User: What chemical problem does this site pose for a binder?

Model: The target is a four-helix bundle copper-binding protein from Moraxellaceae, possibly one domain of it, and the site is a largely polar helical face. Glutamines and charged residues surround a small hydrophobic patch, so a binder has to replace the water it displaces with well-placed partners. All structures and binding effects discussed here are computed, not measured.

User: The target sequence is: MMTNLSDCAKACIECSTACTTCAYTCLKEDVQMMRQCIQNCLECSELCKLCAAFDQHQSALRPDLCALCASACERCYVECSQHQHEHCQICTQACQQCAQACRKMAA

The starting nanobody, numbered sequentially along its chain, is: QVQLQESGGGLVQPGGSLRLSCAASGSISSFDELGWYRQPPGKQREWVATIDSDDRPFYADSVKGRFAISRDNAKNTVYLQMNDLKPEDTAVYYCNAADKKPGSWGQGTQVTVSS

Structure prediction before any mutation:
Amino acid sequence: MMTNLSDCAKACIECSTACTTCAYTCLKEDVQMMRQCIQNCLECSELCKLCAAFDQHQSALRPDLCALCASACERCYVECSQHQHEHCQICTQACQQCAQACRKMAA
Amino acid sequence: QVQLQESGGGLVQPGGSLRLSCAASGSISSFDELGWYRQPPGKQREWVATIDSDDRPFYADSVKGRFAISRDNAKNTVYLQMNDLKPEDTAVYYCNAADKKPGSWGQGTQVTVSS
Repeated sequence: MMTNLSDCAKACIECSTACTTCAYTCLKEDVQMMRQCIQNCLECSELCKLCAAFDQHQSALRPDLCALCASACERCYVECSQHQHEHCQICTQACQQCAQACRKMAA
Repeated sequence: QVQLQESGGGLVQPGGSLRLSCAASGSISSFDELGWYRQPPGKQREWVATIDSDDRPFYADSVKGRFAISRDNAKNTVYLQMNDLKPEDTAVYYCNAADKKPGSWGQGTQVTVSS
């Protein structure tokens, strides 16, 4: 099952990892300045985990869930791209790739 | 490294049209994704449209049927044709490239839809 992950599921797993790392690393920064990034990263991480799981189950809900996941990834990378920290830059790239893959799955 | 510059914004009446351009300083033919984003007054920046390397366009629900994204690899330019503009389309519009390196945002181009 895991060897047959879709592009969307693979991107979601990578994005979830990057977003979780980014959110907790942001706690070492100015938390008031990073608050939106932390919130978006945590939300994106949760939705990406669920999206990958439903893809593995071949759920009929995949298109709707991937559309929501893409929206969360877009919100996340738009916010993270405005910060120069390395962990934000890594998260931005992962979220852009995930949003692209999820939009293709949802289409 | 690749620098992007938006242009074509302005003041238009509701129902009007504008065409935005995003000129790149280098080749865009190898980019996985190119896109337009906007930031309405007092709100977070939001996704509008993207075009992938196969020239497949994707749109936010709020602009489907009204906006069209395209690209010209020979001119290293991405376009956003905006038709039937509404006051809620008022925003600063930005383009961004889906490169494996984190993208930076330009200054954007202001679009104002007002009677």

How do they meet?

Model: The binder's framework covers the target's Tyr77 and Val78 with Tyr37, and hydrogen-bonds to Ser81 through Trp105. CDR1 reaches the target's Gln100 and Arg103, CDR2 its Arg103 and Lys104, and CDR3 its Gln89 and Gln93. Each mutant is built on the running best and compared with it, beginning with this design.

User: What happens with the binder's Thr50 to Asn and Asn96 to Gly?

Model: Predicted affinity decreases. Thr50 in CDR2 only grazes the target's Arg103, as Asn96 in CDR3 does its Gln96. The mutant has no reliable modelled placement, and such light contacts do not explain why.

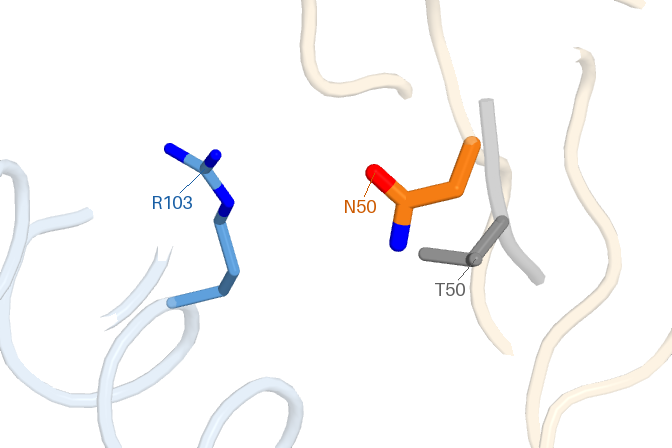
Thr50 to Asn near the target's Arg103, with the old side chain gray, the new one orange and target residues blue. Here and below, any dashes link polar atoms that lie close in one sampled model; some don't hold up in repeat predictions, and the text doesn't count them.

User: And Phe58 to Glu with Pro102 to His?

Model: This mutant underperforms in silico. Phe58 in CDR2 rests against the target's Arg103 and Lys104, and Pro102 in CDR3 against its Gln89. The new contacts are uncertain. Glutamate offers a complementary charge but gives up a ring that can lie along those long side chains, though either substitution could be responsible.

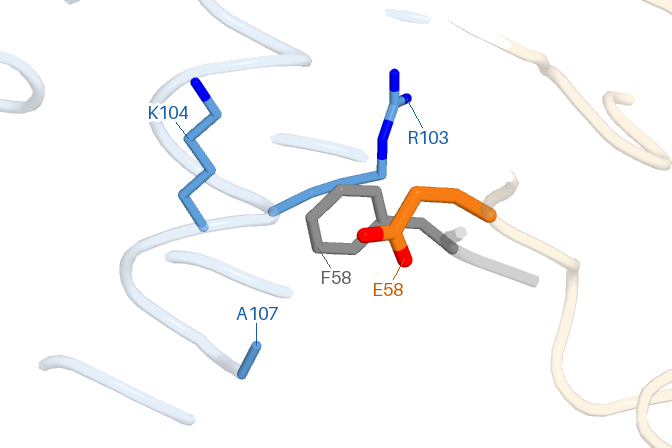
Phe58 to Glu beside the target's Arg103, Lys104 and Ala107.

User: What about Asp32 to Lys and Asn96 to Tyr?

Model: It is expected to be a weaker binder, with no dependable pose. Asp32 in CDR1 hydrogen-bonds to the target's Gln100 through its backbone, which lysine could also do. Positive charge near a basic patch, or extra bulk at position 96, may be the difficulty.

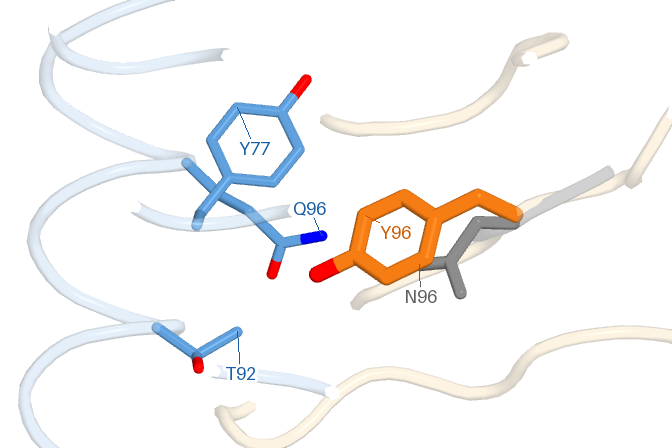
Asn96 to Tyr, laid onto the earlier pose, with the target's Tyr77, Thr92 and Gln96.

User: How does Thr50 to Asp fare with Lys100 to Gln?

Model: Predicted affinity is lower. The binder's Lys100, in CDR3, makes a backbone hydrogen bond to the target's Gln93. Aspartate at 50 might seem a natural partner for the target's Arg103, but the mutant's placement is too uncertain to support a salt bridge.

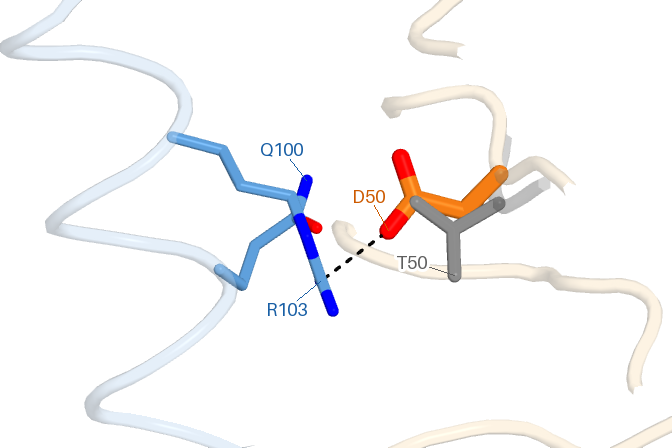
Thr50 to Asp near the target's Gln100 and Arg103.

User: What does Glu33 to Leu do alone?

Model: It lowers predicted affinity. Glu33 in CDR1 lies against the target's Gln100 and forms a salt bridge with its Arg103. Leucine leaves no trustworthy pose, and since it can neither pair with a charge nor hydrogen-bond through its side chain, this position probably needs a polar partner.

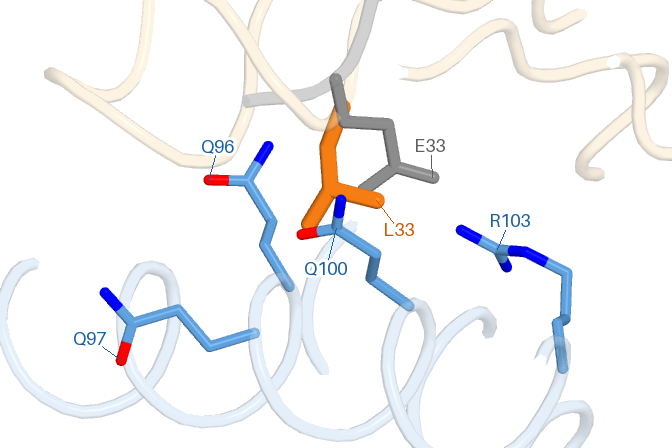
Glu33 to Leu, laid onto the earlier pose, with the target's Gln96, Gln97, Gln100 and Arg103.

User: What about Thr50 to Trp with Arg56 to Asp?

Model: The mutant outperforms in silico and becomes the running best. Trp50 spreads across the target's Gln100, Arg103 and Lys104. Arg56 in CDR2 puts a positive charge near Lys104; aspartate removes that repulsion without making a steady contact. Either could account for the gain. The binder's Asp32 adds a hydrogen bond to Gln100, and Glu33 trades its salt bridge for a hydrogen bond to the target's Gln96. Tyr37 loses its hydrogen bond to the target's Tyr77.

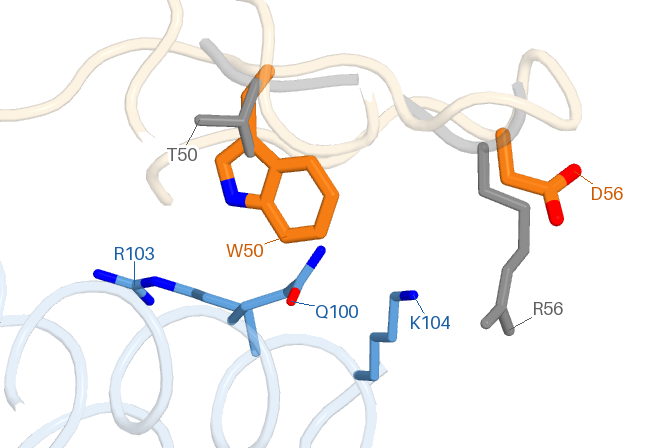
Thr50 to Trp and Arg56 to Asp with the target's Gln100, Arg103 and Lys104.

User: From there, Trp50 to Arg and Asp99 to Ser?

Model: Predicted affinity decreases sharply, and the pose becomes unreliable. Asp99 in CDR3 only brushes the target's Gln96. Arginine at 50 would replace the broad ring with a positive charge facing the target's Arg103 and Lys104, a plausible but unisolated cause.

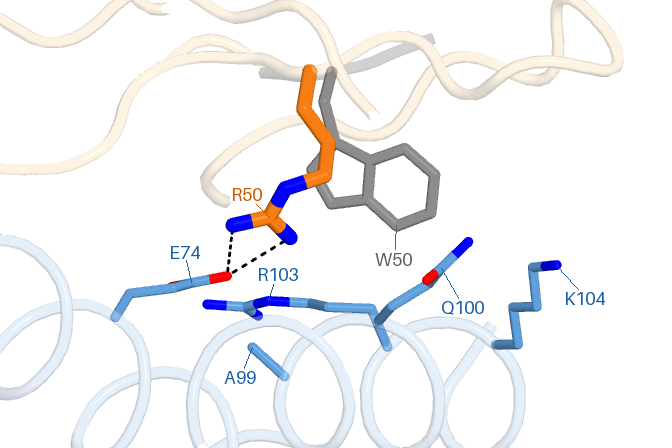
Trp50 to Arg among the target's Glu74, Gln100, Arg103 and Lys104.

User: And Phe58 to Trp with Ala98 to Ser?

Model: This is expected to be a much weaker binder, with no convincing placement. Tryptophan may be too large for Phe58's seat on the target's Arg103 and Lys104. Serine also puts a hydroxyl where Ala98, in CDR3, makes nonpolar contact with the target's Tyr77.

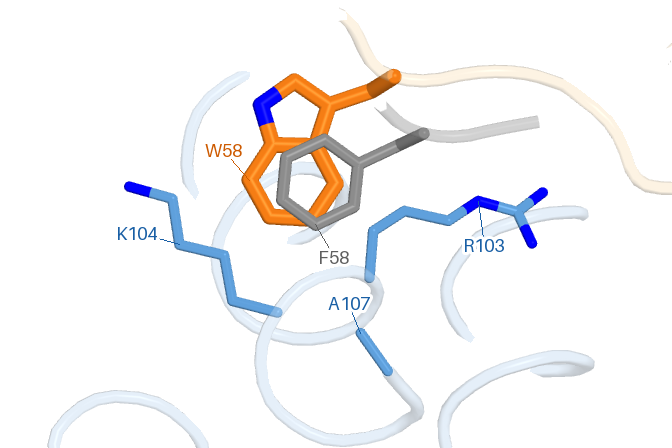
Phe58 to Trp beside the target's Arg103, Lys104 and Ala107.

User: How about Phe58 to Thr and Pro102 to Asn?

Model: The pair underperforms in silico. Pro102 now just skims the target's Tyr77 and Thr92, so losing Phe58's cover over Arg103 and Lys104 looks the likelier cost. The mutant's own contacts cannot be established.

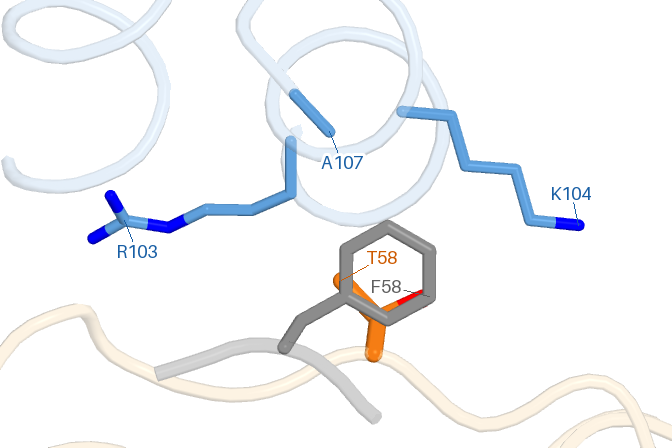
Phe58 to Thr beside the target's Arg103, Lys104 and Ala107.

User: What about Pro57 to Ile with Phe58 to Tyr?

Model: Predicted affinity is lower. Position 57, in CDR2, has no lasting target contact with either residue. Tyr58 keeps the target's Lys104 but shifts from Arg103 to Ala107. The binder's Asp32 also loses its hydrogen bonds to the target's Gln100, and Ala98 leaves Tyr77, so the cost may be spread across the interface.

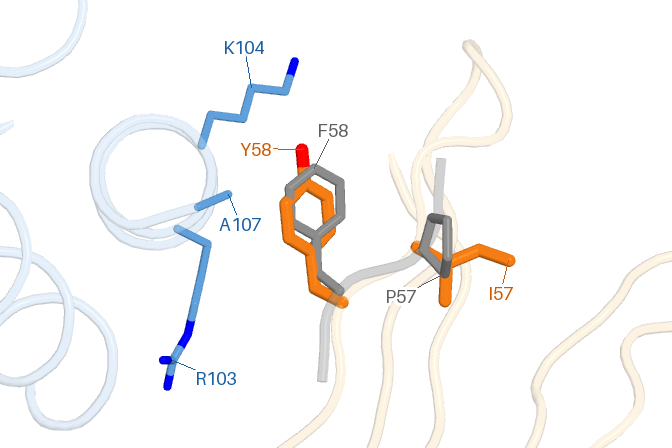
Phe58 to Tyr and Pro57 to Ile with the target's Arg103, Lys104 and Ala107.

User: And Asp32 to Trp with Phe58 to Gln?

Model: Predicted affinity falls steeply, and no pose is dependable. In the running best, Asp32 hydrogen-bonds to the target's Gln100 and pairs with its Lys104. The mutant removes both that charge and the ring at 58, so their effects cannot be separated.

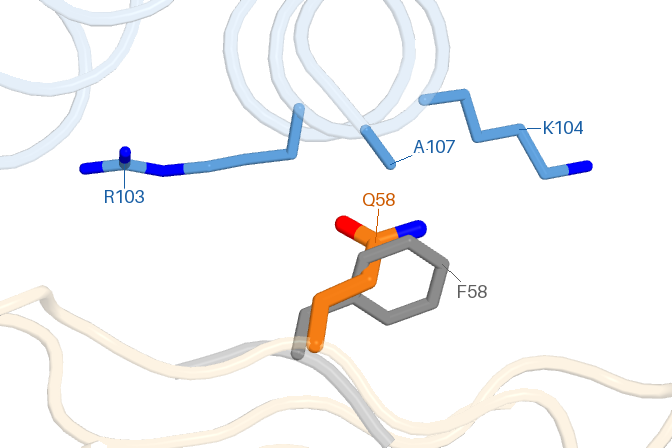
Phe58 to Gln beside the target's Arg103, Lys104 and Ala107.

User: What does Trp50 to Asp do alone?

Model: It underperforms by a wide margin in silico. The ring lying over the target's Gln100, Arg103 and Lys104 is gone, and the placement is uncertain. As with the earlier Asp50 mutant, nearby positive charge is not enough; a short carboxylate here may lose water without reaching a good partner.

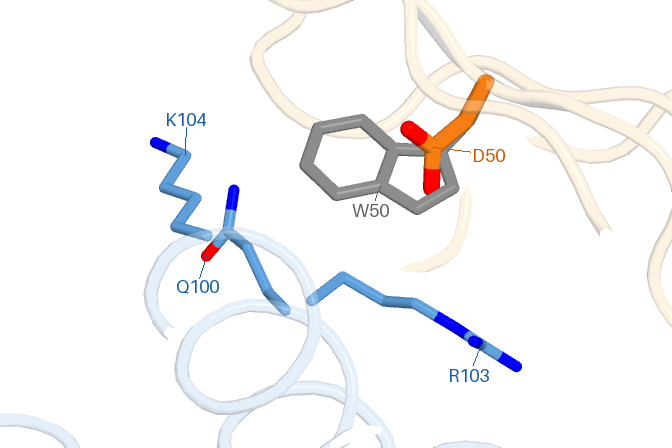
Trp50 to Asp, laid onto the earlier pose, with the target's Gln100, Arg103 and Lys104.

User: What about Lys101 to Pro and Gly103 to Pro in CDR3?

Model: Predicted affinity increases, and both are carried forward. Lys101 has no steady contact, whereas Pro101 meets the target's Gln89 and Gln93. Gly103 only grazes the target's Tyr77 and Ser81, while Pro103 sits against them and Thr92. The prolines add nonpolar surface and probably stiffen the loop. The binder's Ala98 gains contact with the target's Gln96, although Asp32 gives up a hydrogen bond to Gln100.

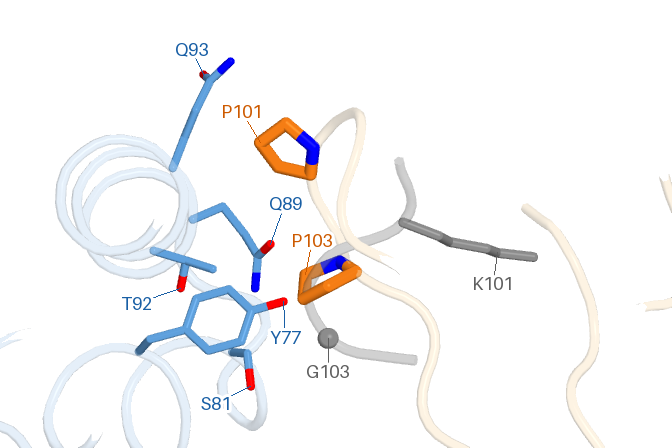
Gly103 to Pro and Lys101 to Pro with the target's Tyr77, Ser81, Gln89, Thr92 and Gln93.

User: Then Phe58 to Val and Pro101 to Ile?

Model: This mutant is expected to be a weaker binder. Ile101 keeps the target's Gln89 and Gln93 and adds Thr92, but Val58 hardly reaches Arg103 and leaves Lys104. The binder's Asp52 also loses its salt bridge to Lys104. Poorer cover of the basic pair, a looser CDR3, or both may outweigh the added contact.

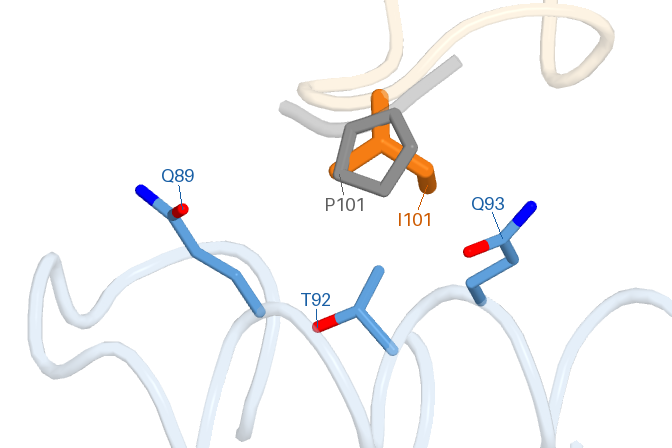
Pro101 to Ile with the target's Gln89, Thr92 and Gln93.

User: And Pro102 to Ser alone?

Model: Predicted affinity is higher, making this the running best. Pro102 only brushes the target's Gln89, and serine has no steady contact. Neighbouring Pro101, however, exchanges its packing against the target's Gln93 for a backbone hydrogen bond. Breaking the run of prolines may let the loop settle into that geometry.

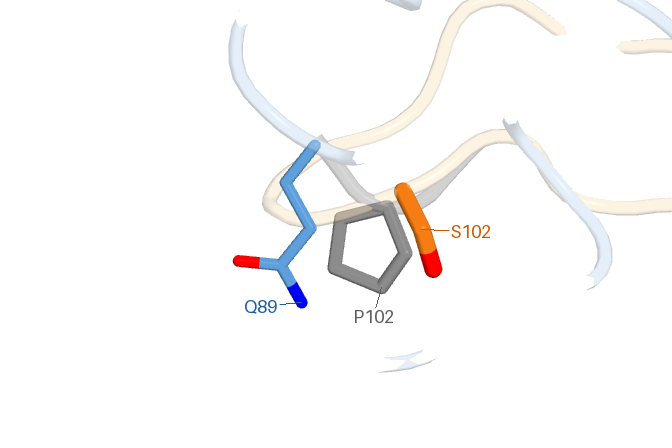
Pro102 to Ser near the target's Gln89.

User: What about Trp50 to Thr with Pro57 to Ile?

Model: It outperforms in silico, and both substitutions stay. Trp50 lies against the target's Gln100 and Arg103; the restored threonine instead hydrogen-bonds to Arg103. The binder's Glu33 regains its Arg103 salt bridge and its contact with Gln100, despite nearing the like-charged Glu74 of the target. Position 57 still has no steady contact. The smaller residue may give Glu33 room, which suggests that Asp56 mattered in the earlier gain, though no mutant isolates it.

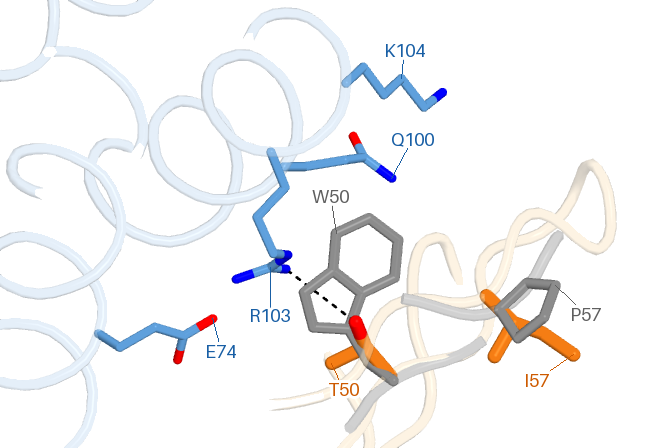
Trp50 to Thr and Pro57 to Ile with the target's Glu74, Gln100, Arg103 and Lys104.

User: How do Asp52 to Ala and Asp54 to Trp fare?

Model: Predicted affinity is far lower. Both CDR2 aspartates form salt bridges with the target's Lys104, and without them the mutant has no reliable pose. The acidic cluster probably anchors this end, although tryptophan's bulk could contribute to the loss.

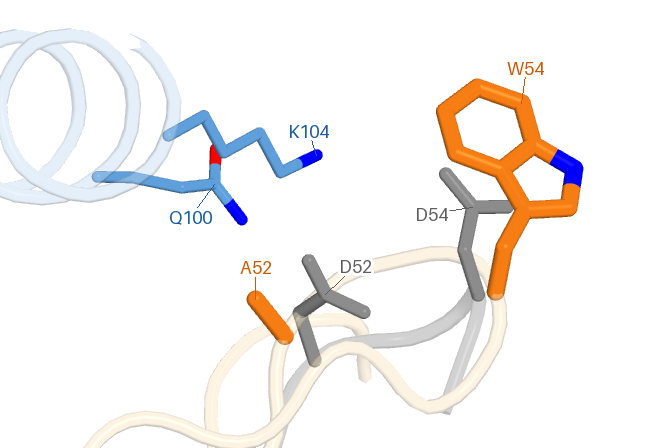
Asp52 to Ala and Asp54 to Trp, laid onto the earlier pose, with the target's Gln100 and Lys104.

User: And Ile57 to Pro with Phe58 to Tyr?

Model: Predicted affinity is essentially unchanged, so the running best stays. Tyr58 covers the target's Arg103 and Lys104 as phenylalanine does, and position 57 remains without steady contact. The binder's Asp54 and Asp56 lose their salt bridges to Lys104; the contacts do not explain why that costs so little.

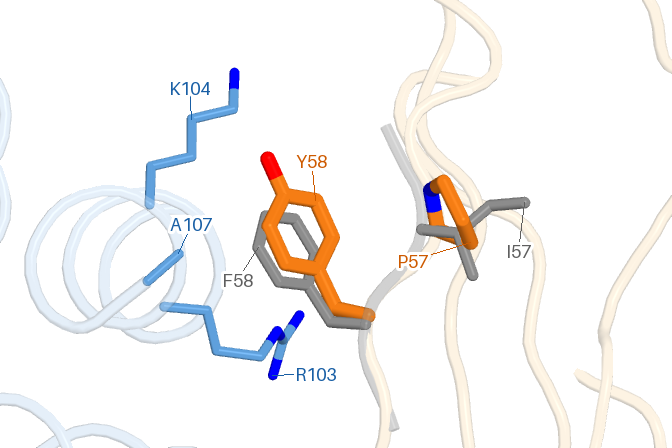
Phe58 to Tyr and Ile57 to Pro with the target's Arg103, Lys104 and Ala107.

User: Which design is best overall?

Model: The one carrying Arg56 to Asp, Pro57 to Ile, Lys101 to Pro, Pro102 to Ser and Gly103 to Pro. It is expected to be a much stronger binder than the starting nanobody, and its interface is modelled with confidence.

Its sequence is: QVQLQESGGGLVQPGGSLRLSCAASGSISSFDELGWYRQPPGKQREWVATIDSDDDIFYADSVKGRFAISRDNAKNTVYLQMNDLKPEDTAVYYCNAADKPSPSWGQGTQVTVSS

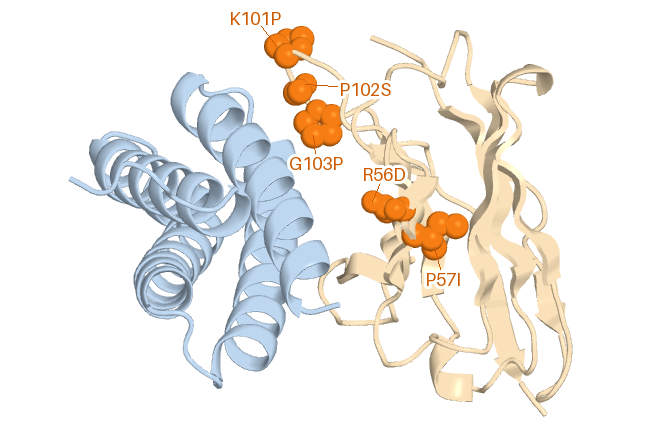
The final complex, with the target pale blue, the binder pale orange and side chains that differ from the start as orange spheres.

User: What does this target want from a binder?

Model: The predictions favor acids and an aromatic ring around the target's Arg103 and Lys104. The binder's Asp52, Asp54 and Asp56 pair with Lys104, while Glu33 and a small, neutral Thr50 engage Arg103. Phe58 covers both, with tyrosine tolerated in one setting.

Along the target's glutamines, they favor hydrogen-bond partners: the binder's Asp32 for Gln97, Glu33 for Gln96 and the Pro101 backbone for Gln93. CDR3 does best with prolines at 101 and 103 around a serine, placing Pro103 against the target's Tyr77, Ser81 and Thr92. The framework's Tyr37 and Trp105 cover the target's Tyr77 and Val78, and Trp47 its Glu74 and Arg103, though none of these was varied.

The predictions argue against leucine at binder position 33 and aspartate at 50. With less certainty, because those substitutions came in pairs, they also disfavor positive charge facing the basic patch, removing Asp52 and Asp54 together, and replacing the ring at 58 with something smaller, nonaromatic or as bulky as tryptophan.